The site on bacterial ribonuclease HII posed a mixed chemical problem: helices and a strand presented hydrophobic side chains among charged ones, amides and exposed backbone. A binder had to cover the nonpolar parts while accommodating the polar groups beside them.

Target sequence: MKVIEQLLIQSGISPIAGVDEAGRGACAGPLVIAAVVLKDPFAPELAPVRDSKEISEGKREEVFELIESIASSISVVIVPAEEVDARGVHAANLDGMRRAVNGLDVIPAYVLTDGYAIEGLGLPNLAVWKGDQVVVSISAASVIAKVTRDRIMRQMDTEFPLYGFAGHKGYITAAHTQALNEHGPCAQHRQSFSNVAALIHKQ

Starting nanobody sequence: QVQLVETGGGLVQPGGSLRLSCTASGFTISNYMMTWYRQAPGKQRELVAVIFRKPSVTNYTDSVRGRFTISRDNTKNMVYLQMNSLKPEDTAVYYCNVGGATSWGQGTQVTVSS

In silico complex, binder last:
């Protein structure tokens, strides 16, 4: 099976940027988008990046450091919860992807994303089904976004200790739902999300 | 043994500038994402800026974007926050930390008033 990065490079289309986000489905905390350009997406040292699905938090930190050392360009956008509420999560995500690509040190010849094409980018781009599993440039962006967001959420737990942010990273879990019912939402909760909005009227 | 010490705070008029410094000891910062947070009176600590191992990779909270600049000097084991066009709402204790770390130092007080 040919990998899309191989087809693009064989056609003379390079450099390639991968784009992904973390925290789209979380009801608390920021949305984080990353764009990554890899010098050689076929380099053997990228094996840990290709295998980065379903690894431990500590292992993901190691893969993050690897990506930082070998990527030719990295761009990160952090969208706070209040901006997600103001724009809507889908629009904030698309805008964040455009901003991440525009923040790269180089203009990519092609952009590959997980799940959503980037409308209004002005560059060739394609959404890839399960792109974080099959496109190493997207896998790299996924790790950068996820680790960056997880670090922010661990520190957020020190400021909002009632919700368990260090563990569930702001996602909807039984523990998070229980904390929301007991204590109500905090300043980091996304008030536009339905589970949070329902509790605001009970204040 | 592991320590981050923030300095450079003070009293400044609106529109003024300050440069905060963060000195690391007991470890080297070169392998870590570094952050600045701030805590205004009566509020929780909030993220202000991040800088990655590659110093060109930075991000800022919207309220400071274009006014504040995070930078690092790995040879001196230091992180900086250049704060320009200061406003009264920037009044806070500022804290430096390693990304993801949950222990906080004493910070440095920045007060912006006329």
């Amino acid at each position: 099976m040919k990998v899309i990065e191989q087809l693009l490079i064989q056609s003379g289309i390079s450099p390639i940027a991968g784009v992904d986000e973390a925290g789209r489905g979380a009801c608390a905390g920021p949305l984080v988008i990353a764009a990554v350009v890899l010098k050689d997406p076929f380099a053997p040292e990228l094996a840990p990046v290709r295998d980065s699905k379903e690894i431990s938090e500590g292992k993901r930190e190691e893969v993050f450091e690897l990506i930082e050392s070998i990527a030719s360009s990295i761009s990160v956008v952090i969208v706070p919860a209040e901006e997600v509420d103001a724009r809507g999560v889908h629009a904030a995500n698309l805008d964040g992807m455009r901003r991440a690509v525009n923040g790269l040190d180089v203009i990519p010849a092609y952009v590959l994303t997980d799940g959503y094409a980037i409308e209004g980018l002005g560059l060739p781009n394609l959404a890839v089904w399960k792109g974080d599993q099959v496109v190493v440039s997207i896998s790299a962006a996924s790790v950068i976004a996820k680790v960056t967001r997880d670090r922010i959420m661990r520190q957020m737990d020190t400021e909002f200790p009632l919700y368990g942010f260090a563990g569930h990273k702001g996602y909807i879990t039984a523990a998070h739902t229980q904390a929301l019912n007991e204590h109500g939402p905090c300043a980091q909760h996304r008030q536009s999300f339905s589970n949070v909005a329902a509790l605001i009227h009970k204040q | 043994q592991v320590q981050l010490v923030e300095t450079g705070g003070g009293l400044v008029q609106p529109g003024g500038s300050l440069r905060l410094s963060c000195t690391a000891s007991g470890f080297t910062i070169s392998n870590y994402m570094m952050t600045w947070y701030r805590q205004a009176p009566g509020k929780q600590r909030e993220l202000v800026a991040v800088i990655f191992r590659k110093p060109s990779v930075t991000n800022y909270t919207d309220s400071v974007r274009g006014r504040f600049t995070i930078s690092r000097d790995n040879t001196k084991n230091m992180v900086y926050l250049q704060m320009n066009s200061l406003k009264p709402e920037d009044t806070a204790v500022y804290y430096c930390n390693v990304g993801g770390a949950t222990s906080w130092g004493q910070g440095t007080q920045v007060t912006v008033s006329s």

All structures and binding outcomes were computed, not measured. Numbering ran sequentially along each chain, without an antibody scheme. Every mutation was made in the nanobody, on the running best, which was initially the starting design.

The T58->S/G99->A mutant was set against the running best, and its predicted binding was far inferior. T58 in CDR2 had only grazed target V76, and G99 in CDR3 had lain lightly against target R151 and Q155. The mutant had no reliable pose, and such faint contacts did not explain why.

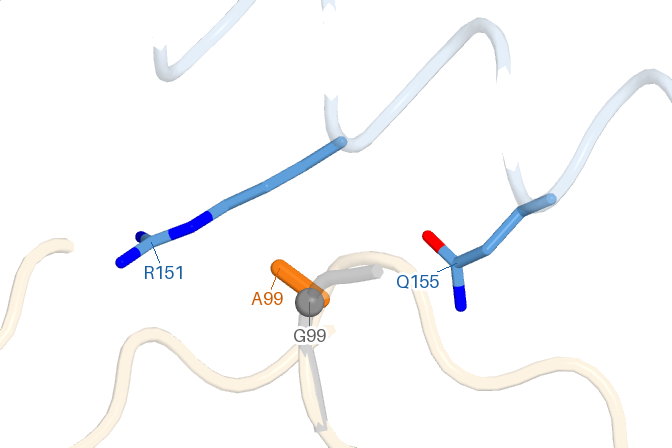
G99->A overlaid on the earlier pose near target R151 and Q155, with the old side chain gray, the new one orange and target residues blue. In every panel, a dashed line is a polar contact in that particular model; the text follows the consensus of the predictions, so the two can differ.

Mutant N31->S/F52->H was annotated as strongly affinity-lowering in the prediction, with no dependable binding geometry. N31 in CDR1 had only brushed target E65, whereas F52 in CDR2 had rested on target F64, V76 and T148. A smaller, more polar ring might have suited that patch poorly, but neither mutation was isolated.

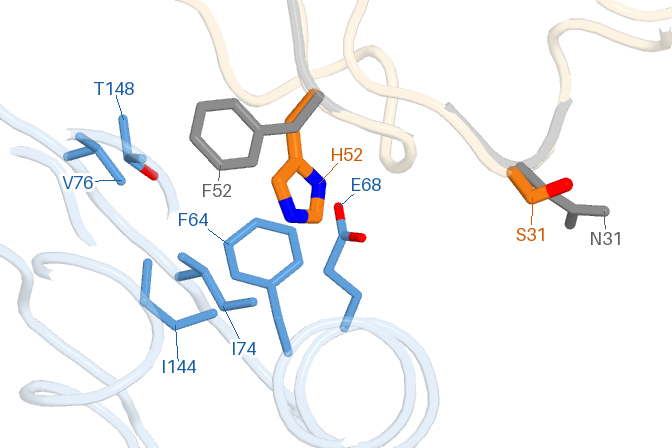
N31->S/F52->H overlaid on the earlier pose, with target F64, V76 and T148.

In silico, the V57->M mutant's affinity fell far below the running best. V57 in CDR2 had packed against target I74, and with methionine the complex could not be placed with confidence. The strand surface there possibly preferred a short, branched side chain to a long, flexible one.

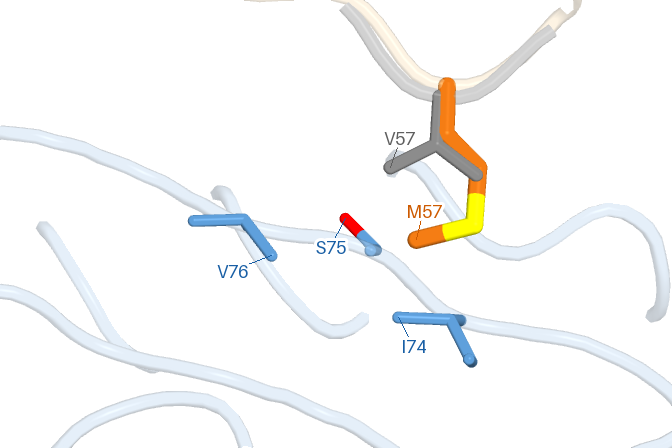
V57->M overlaid on the earlier pose, beside target I74, S75 and V76.

The F52->Y mutant was compared with the running best, and its predicted binding was superior. The ring still lay on target F64 and V76, while packing against target T148 gave way to a hydrogen bond. Tyrosine apparently suited a nonpolar patch with a hydroxyl at its edge. This mutant became the running best.

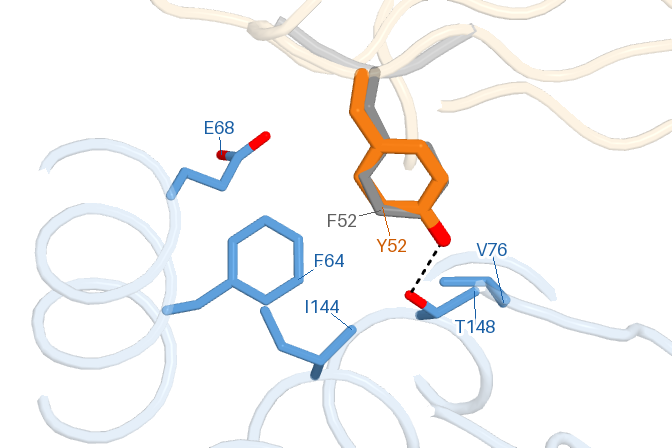
F52->Y among target F64, E68, V76, I144 and T148.

Mutant G100->Y was classed as sharply lowering predicted affinity. The backbone of G100 in CDR3 had hydrogen-bonded to target Q155, and no credible pose remained with tyrosine. That close approach may have required the small size or backbone freedom of glycine.

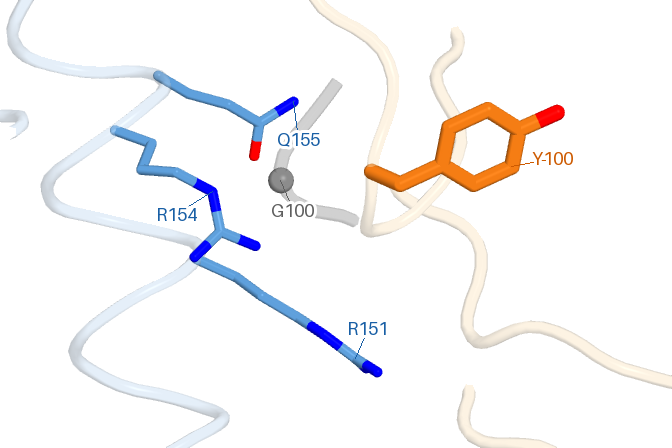
G100->Y overlaid on the earlier pose, near target R151, R154 and Q155.

In silico, the T35->D/Y52->H mutant's affinity declined steeply, and its placement was uncertain. T35 in CDR1 had made only marginal contact with target Q155, while Y52 had provided both packing and the bond to target T148. Either the shrunken ring or a new charge at the interface could have been responsible.

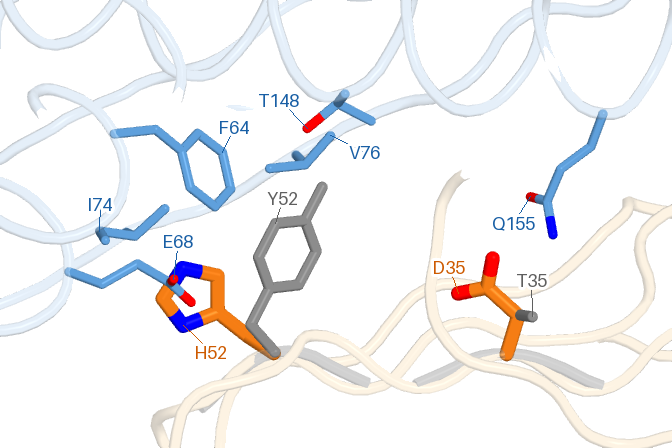
T35->D/Y52->H overlaid on the earlier pose, with target F64, V76, T148 and Q155.

Set against the running best, the V50->N mutant was predicted to bind far more weakly. V50 in CDR2 had just reached target I78, and the mutant gave no trustworthy complex. A polar amide was plausibly a poor neighbour for that hydrocarbon, or for the nanobody's own surrounding side chains.

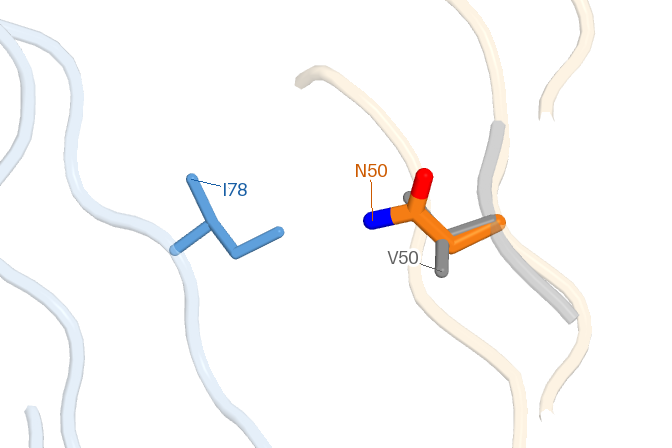
V50->N overlaid on the earlier pose, next to target I78.

Mutant G99->A/A101->S was annotated as enhancing predicted affinity, and was carried forward. A99 packed on target R151, which glycine had only skimmed, and S101 in CDR3 retained alanine's backbone hydrogen bond to target Q155. The added methyl offered a plausible explanation, though it was not tested alone. Since alanine was tolerated here, the earlier T58->S/G99->A loss may have stemmed from T58->S or from that pairing.

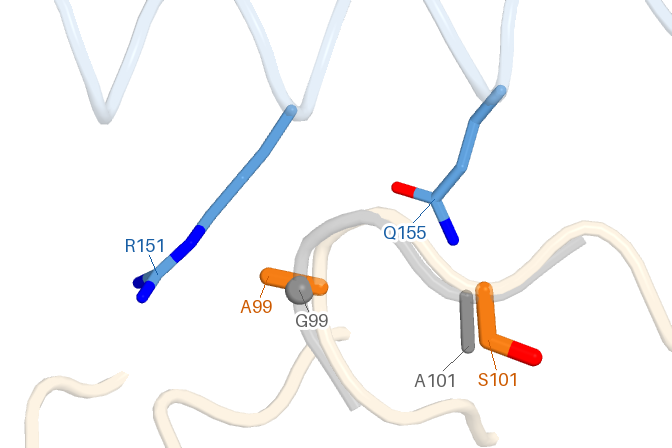
G99->A/A101->S beside target R151 and Q155.

In silico, the K54->R/S56->E mutant's affinity improved, making it the running best. In CDR2, K54 had hydrogen-bonded to the backbone of target A71. R54 reached the backbones of target E68, A71 and S72 and packed on E68 and I74, consistent with guanidinium's ability to donate to several carbonyls at once. E56 placed a like charge near target D105, which serine had scarcely touched. Arginine seemed the likelier contributor, but the pair was not separated.

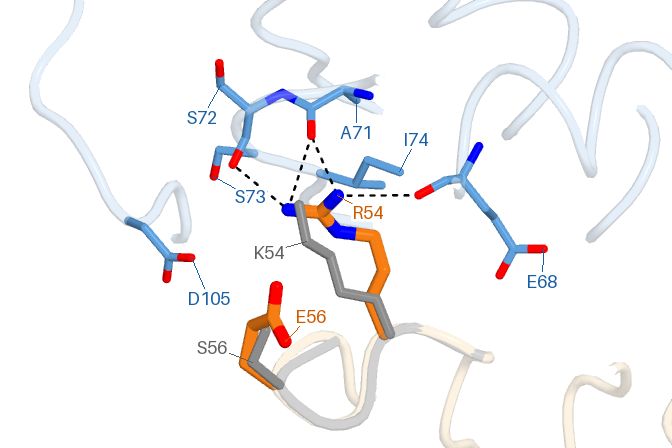
K54->R/S56->E with target E68, A71, S72, I74 and D105.

The Y52->F mutant was weighed against the running best, and its predicted binding was inferior. Phenylalanine packed on target E68 and I144 as well as F64 and V76, and nanobody M33 gained contact with target T148. The hydrogen bond to T148 was gone, however, and the broader packing apparently did not compensate. Tyrosine was kept.

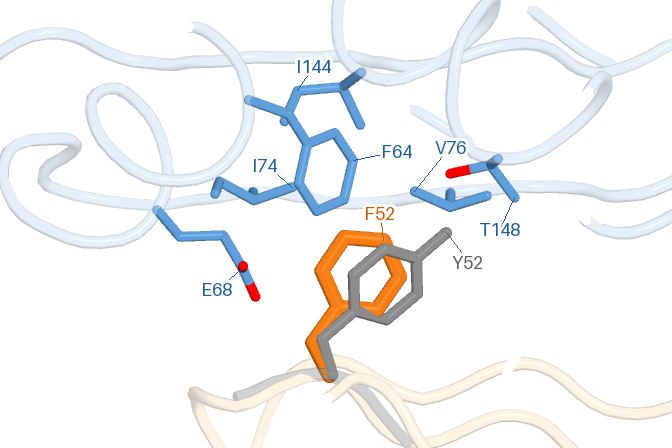
Y52->F among target F64, E68, V76, I144 and T148.

Mutant Y52->H/R54->W was marked as heavily lowering computed affinity, and no convincing pose emerged. It replaced both the ring bonded to target T148 and the arginine bonded to target E68, A71 and S72. Tryptophan has only one side-chain donor, but the blame could not be divided.

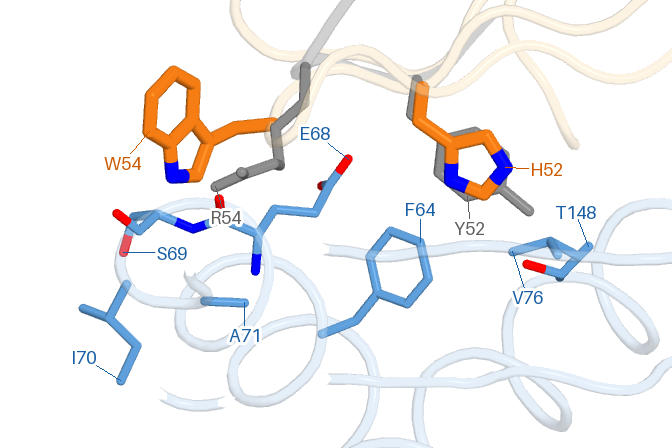
Y52->H/R54->W overlaid on the earlier pose, with target F64, E68, A71, V76 and T148.

In silico, the I29->L mutant's affinity rose above the running best, which it replaced. Neither side chain at this CDR1 position made lasting contact with the target, so the contacts left the gain unexplained.

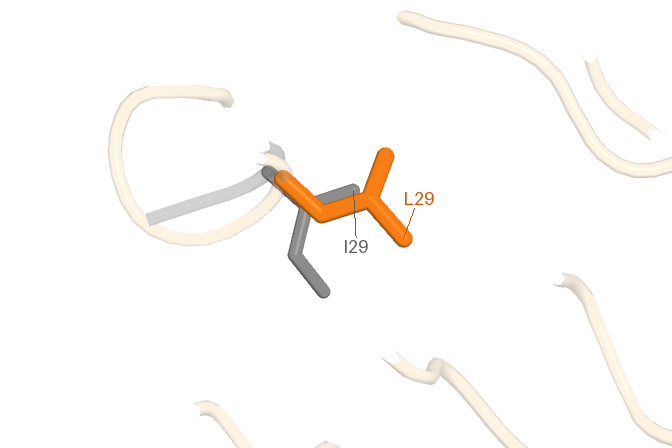
I29->L, with no target residue close enough to be drawn.

When the Y52->S mutant was set against the running best, its predicted binding was far poorer, with no settled pose. Serine kept a hydroxyl but lacked the ring that had covered target F64 and V76 and carried that hydroxyl to target T148. The position therefore appeared to need aromatic bulk first, with the hydrogen bond as a further benefit.

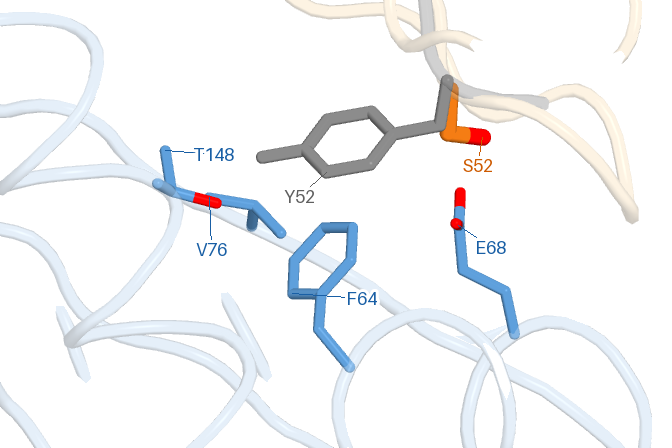
Y52->S overlaid on the earlier pose, with target F64, E68, V76 and T148.

Mutant R53->E was annotated as affinity-lowering in the model, and was dropped. This CDR2 residue kept its packing and backbone hydrogen bond with target E68, and nanobody Y52 and R54 gained contacts with the same residue. However, the new carboxylate sat close to target E65 and E68, and repulsion probably outweighed those additions.

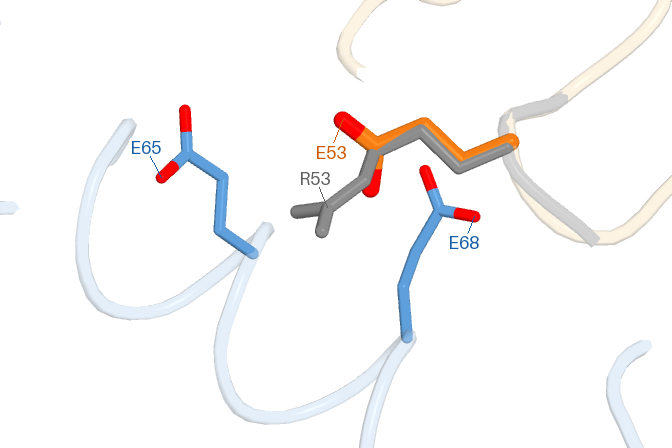
R53->E beside target E65 and E68.

In silico, the N31->K/V50->I mutant's affinity improved over the running best, and both mutations were retained. Position 31 had no persistent target contact before or after. I50 lightly touched target I152 in addition to I78. A slightly larger hydrophobe fitted the preference suggested by V50->N, but these light contacts could not establish which mutation helped.

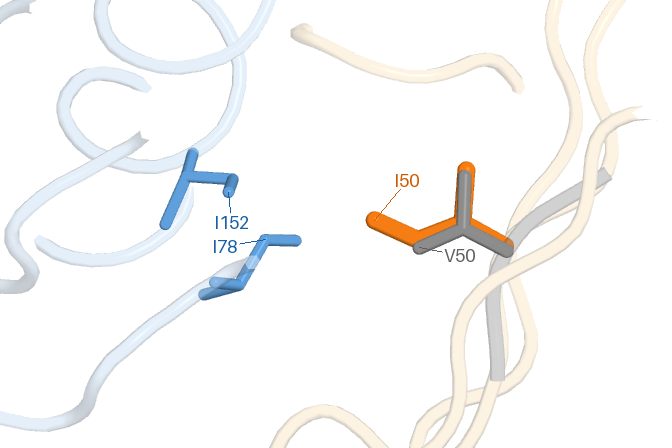
V50->I with target I78 and I152.

The R54->W/G100->T mutant was compared with the running best, and its predicted binding was far inferior, without a reliable docking geometry. R54 had bonded to the target backbone at E68, A71 and S72, and G100 to target Q155. Losing arginine's donors or crowding the glycine position might each have sufficed; tryptophan at 54 was never tried alone.

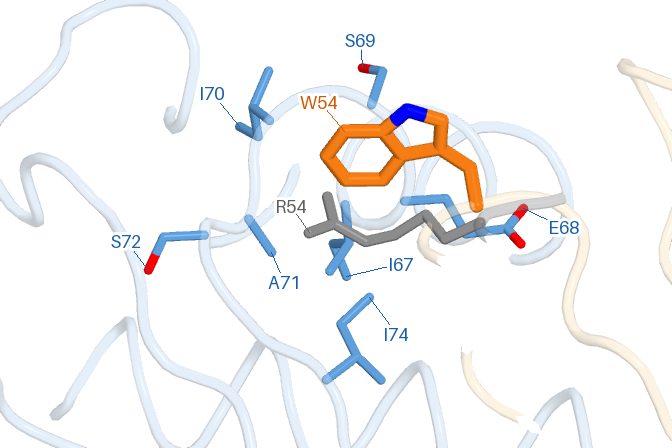
R54->W overlaid on the earlier pose, near target E68, A71, S72 and I74.

The best design overall was the one reached with N31->K/V50->I, which also carried I29->L, F52->Y, K54->R, S56->E, G99->A and A101->S. Its modelled interface was confident, and its predicted binding was far better than that of the start.

Final nanobody sequence: QVQLVETGGGLVQPGGSLRLSCTASGFTLSKYMMTWYRQAPGKQRELVAIIYRRPEVTNYTDSVRGRFTISRDNTKNMVYLQMNSLKPEDTAVYYCNVAGSTSWGQGTQVTVSS

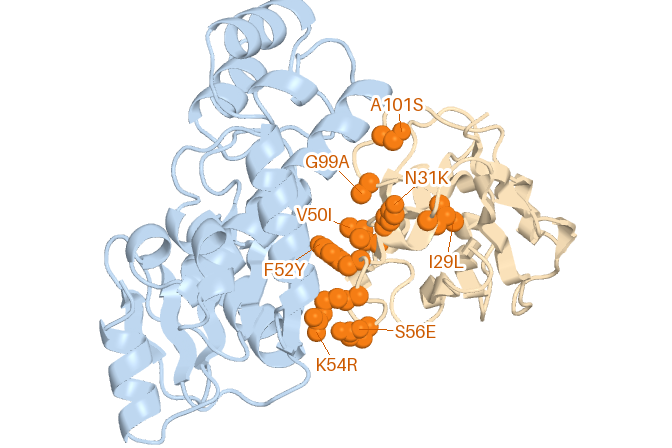
The whole final complex, target pale blue and nanobody pale orange, with side chains differing from the start as orange spheres.

The predictions favored an interface carried by two regions. In the first, CDR2 met the target's strands and neighbouring helices. Nanobody position 52 did best with tyrosine, covering target F64 and V76 and bonding to T148. Arginine at 53 paired with target E68 in the final model, and arginine at 54 supplied donors to exposed target backbone. Branched hydrophobes at 57 and 50 faced target I74 and I78, while nanobody N59 bonded to the backbone of target V76.

In the second, CDR3 and the framework met the helix bearing target R151, Q155 and E159. Small residues at nanobody positions 99 to 101 accompanied packing on R151 and backbone bonds to Q155. Nanobody Y37 and W104 also enclosed Q155, and R45 formed a salt bridge with E159, although these framework residues were never varied.

The predictions disfavored serine at nanobody position 52, an acid at 53, methionine at 57, asparagine at 50 and bulk at 100. Histidine at 52 and tryptophan at 54 fared badly too, but were only seen alongside other mutations.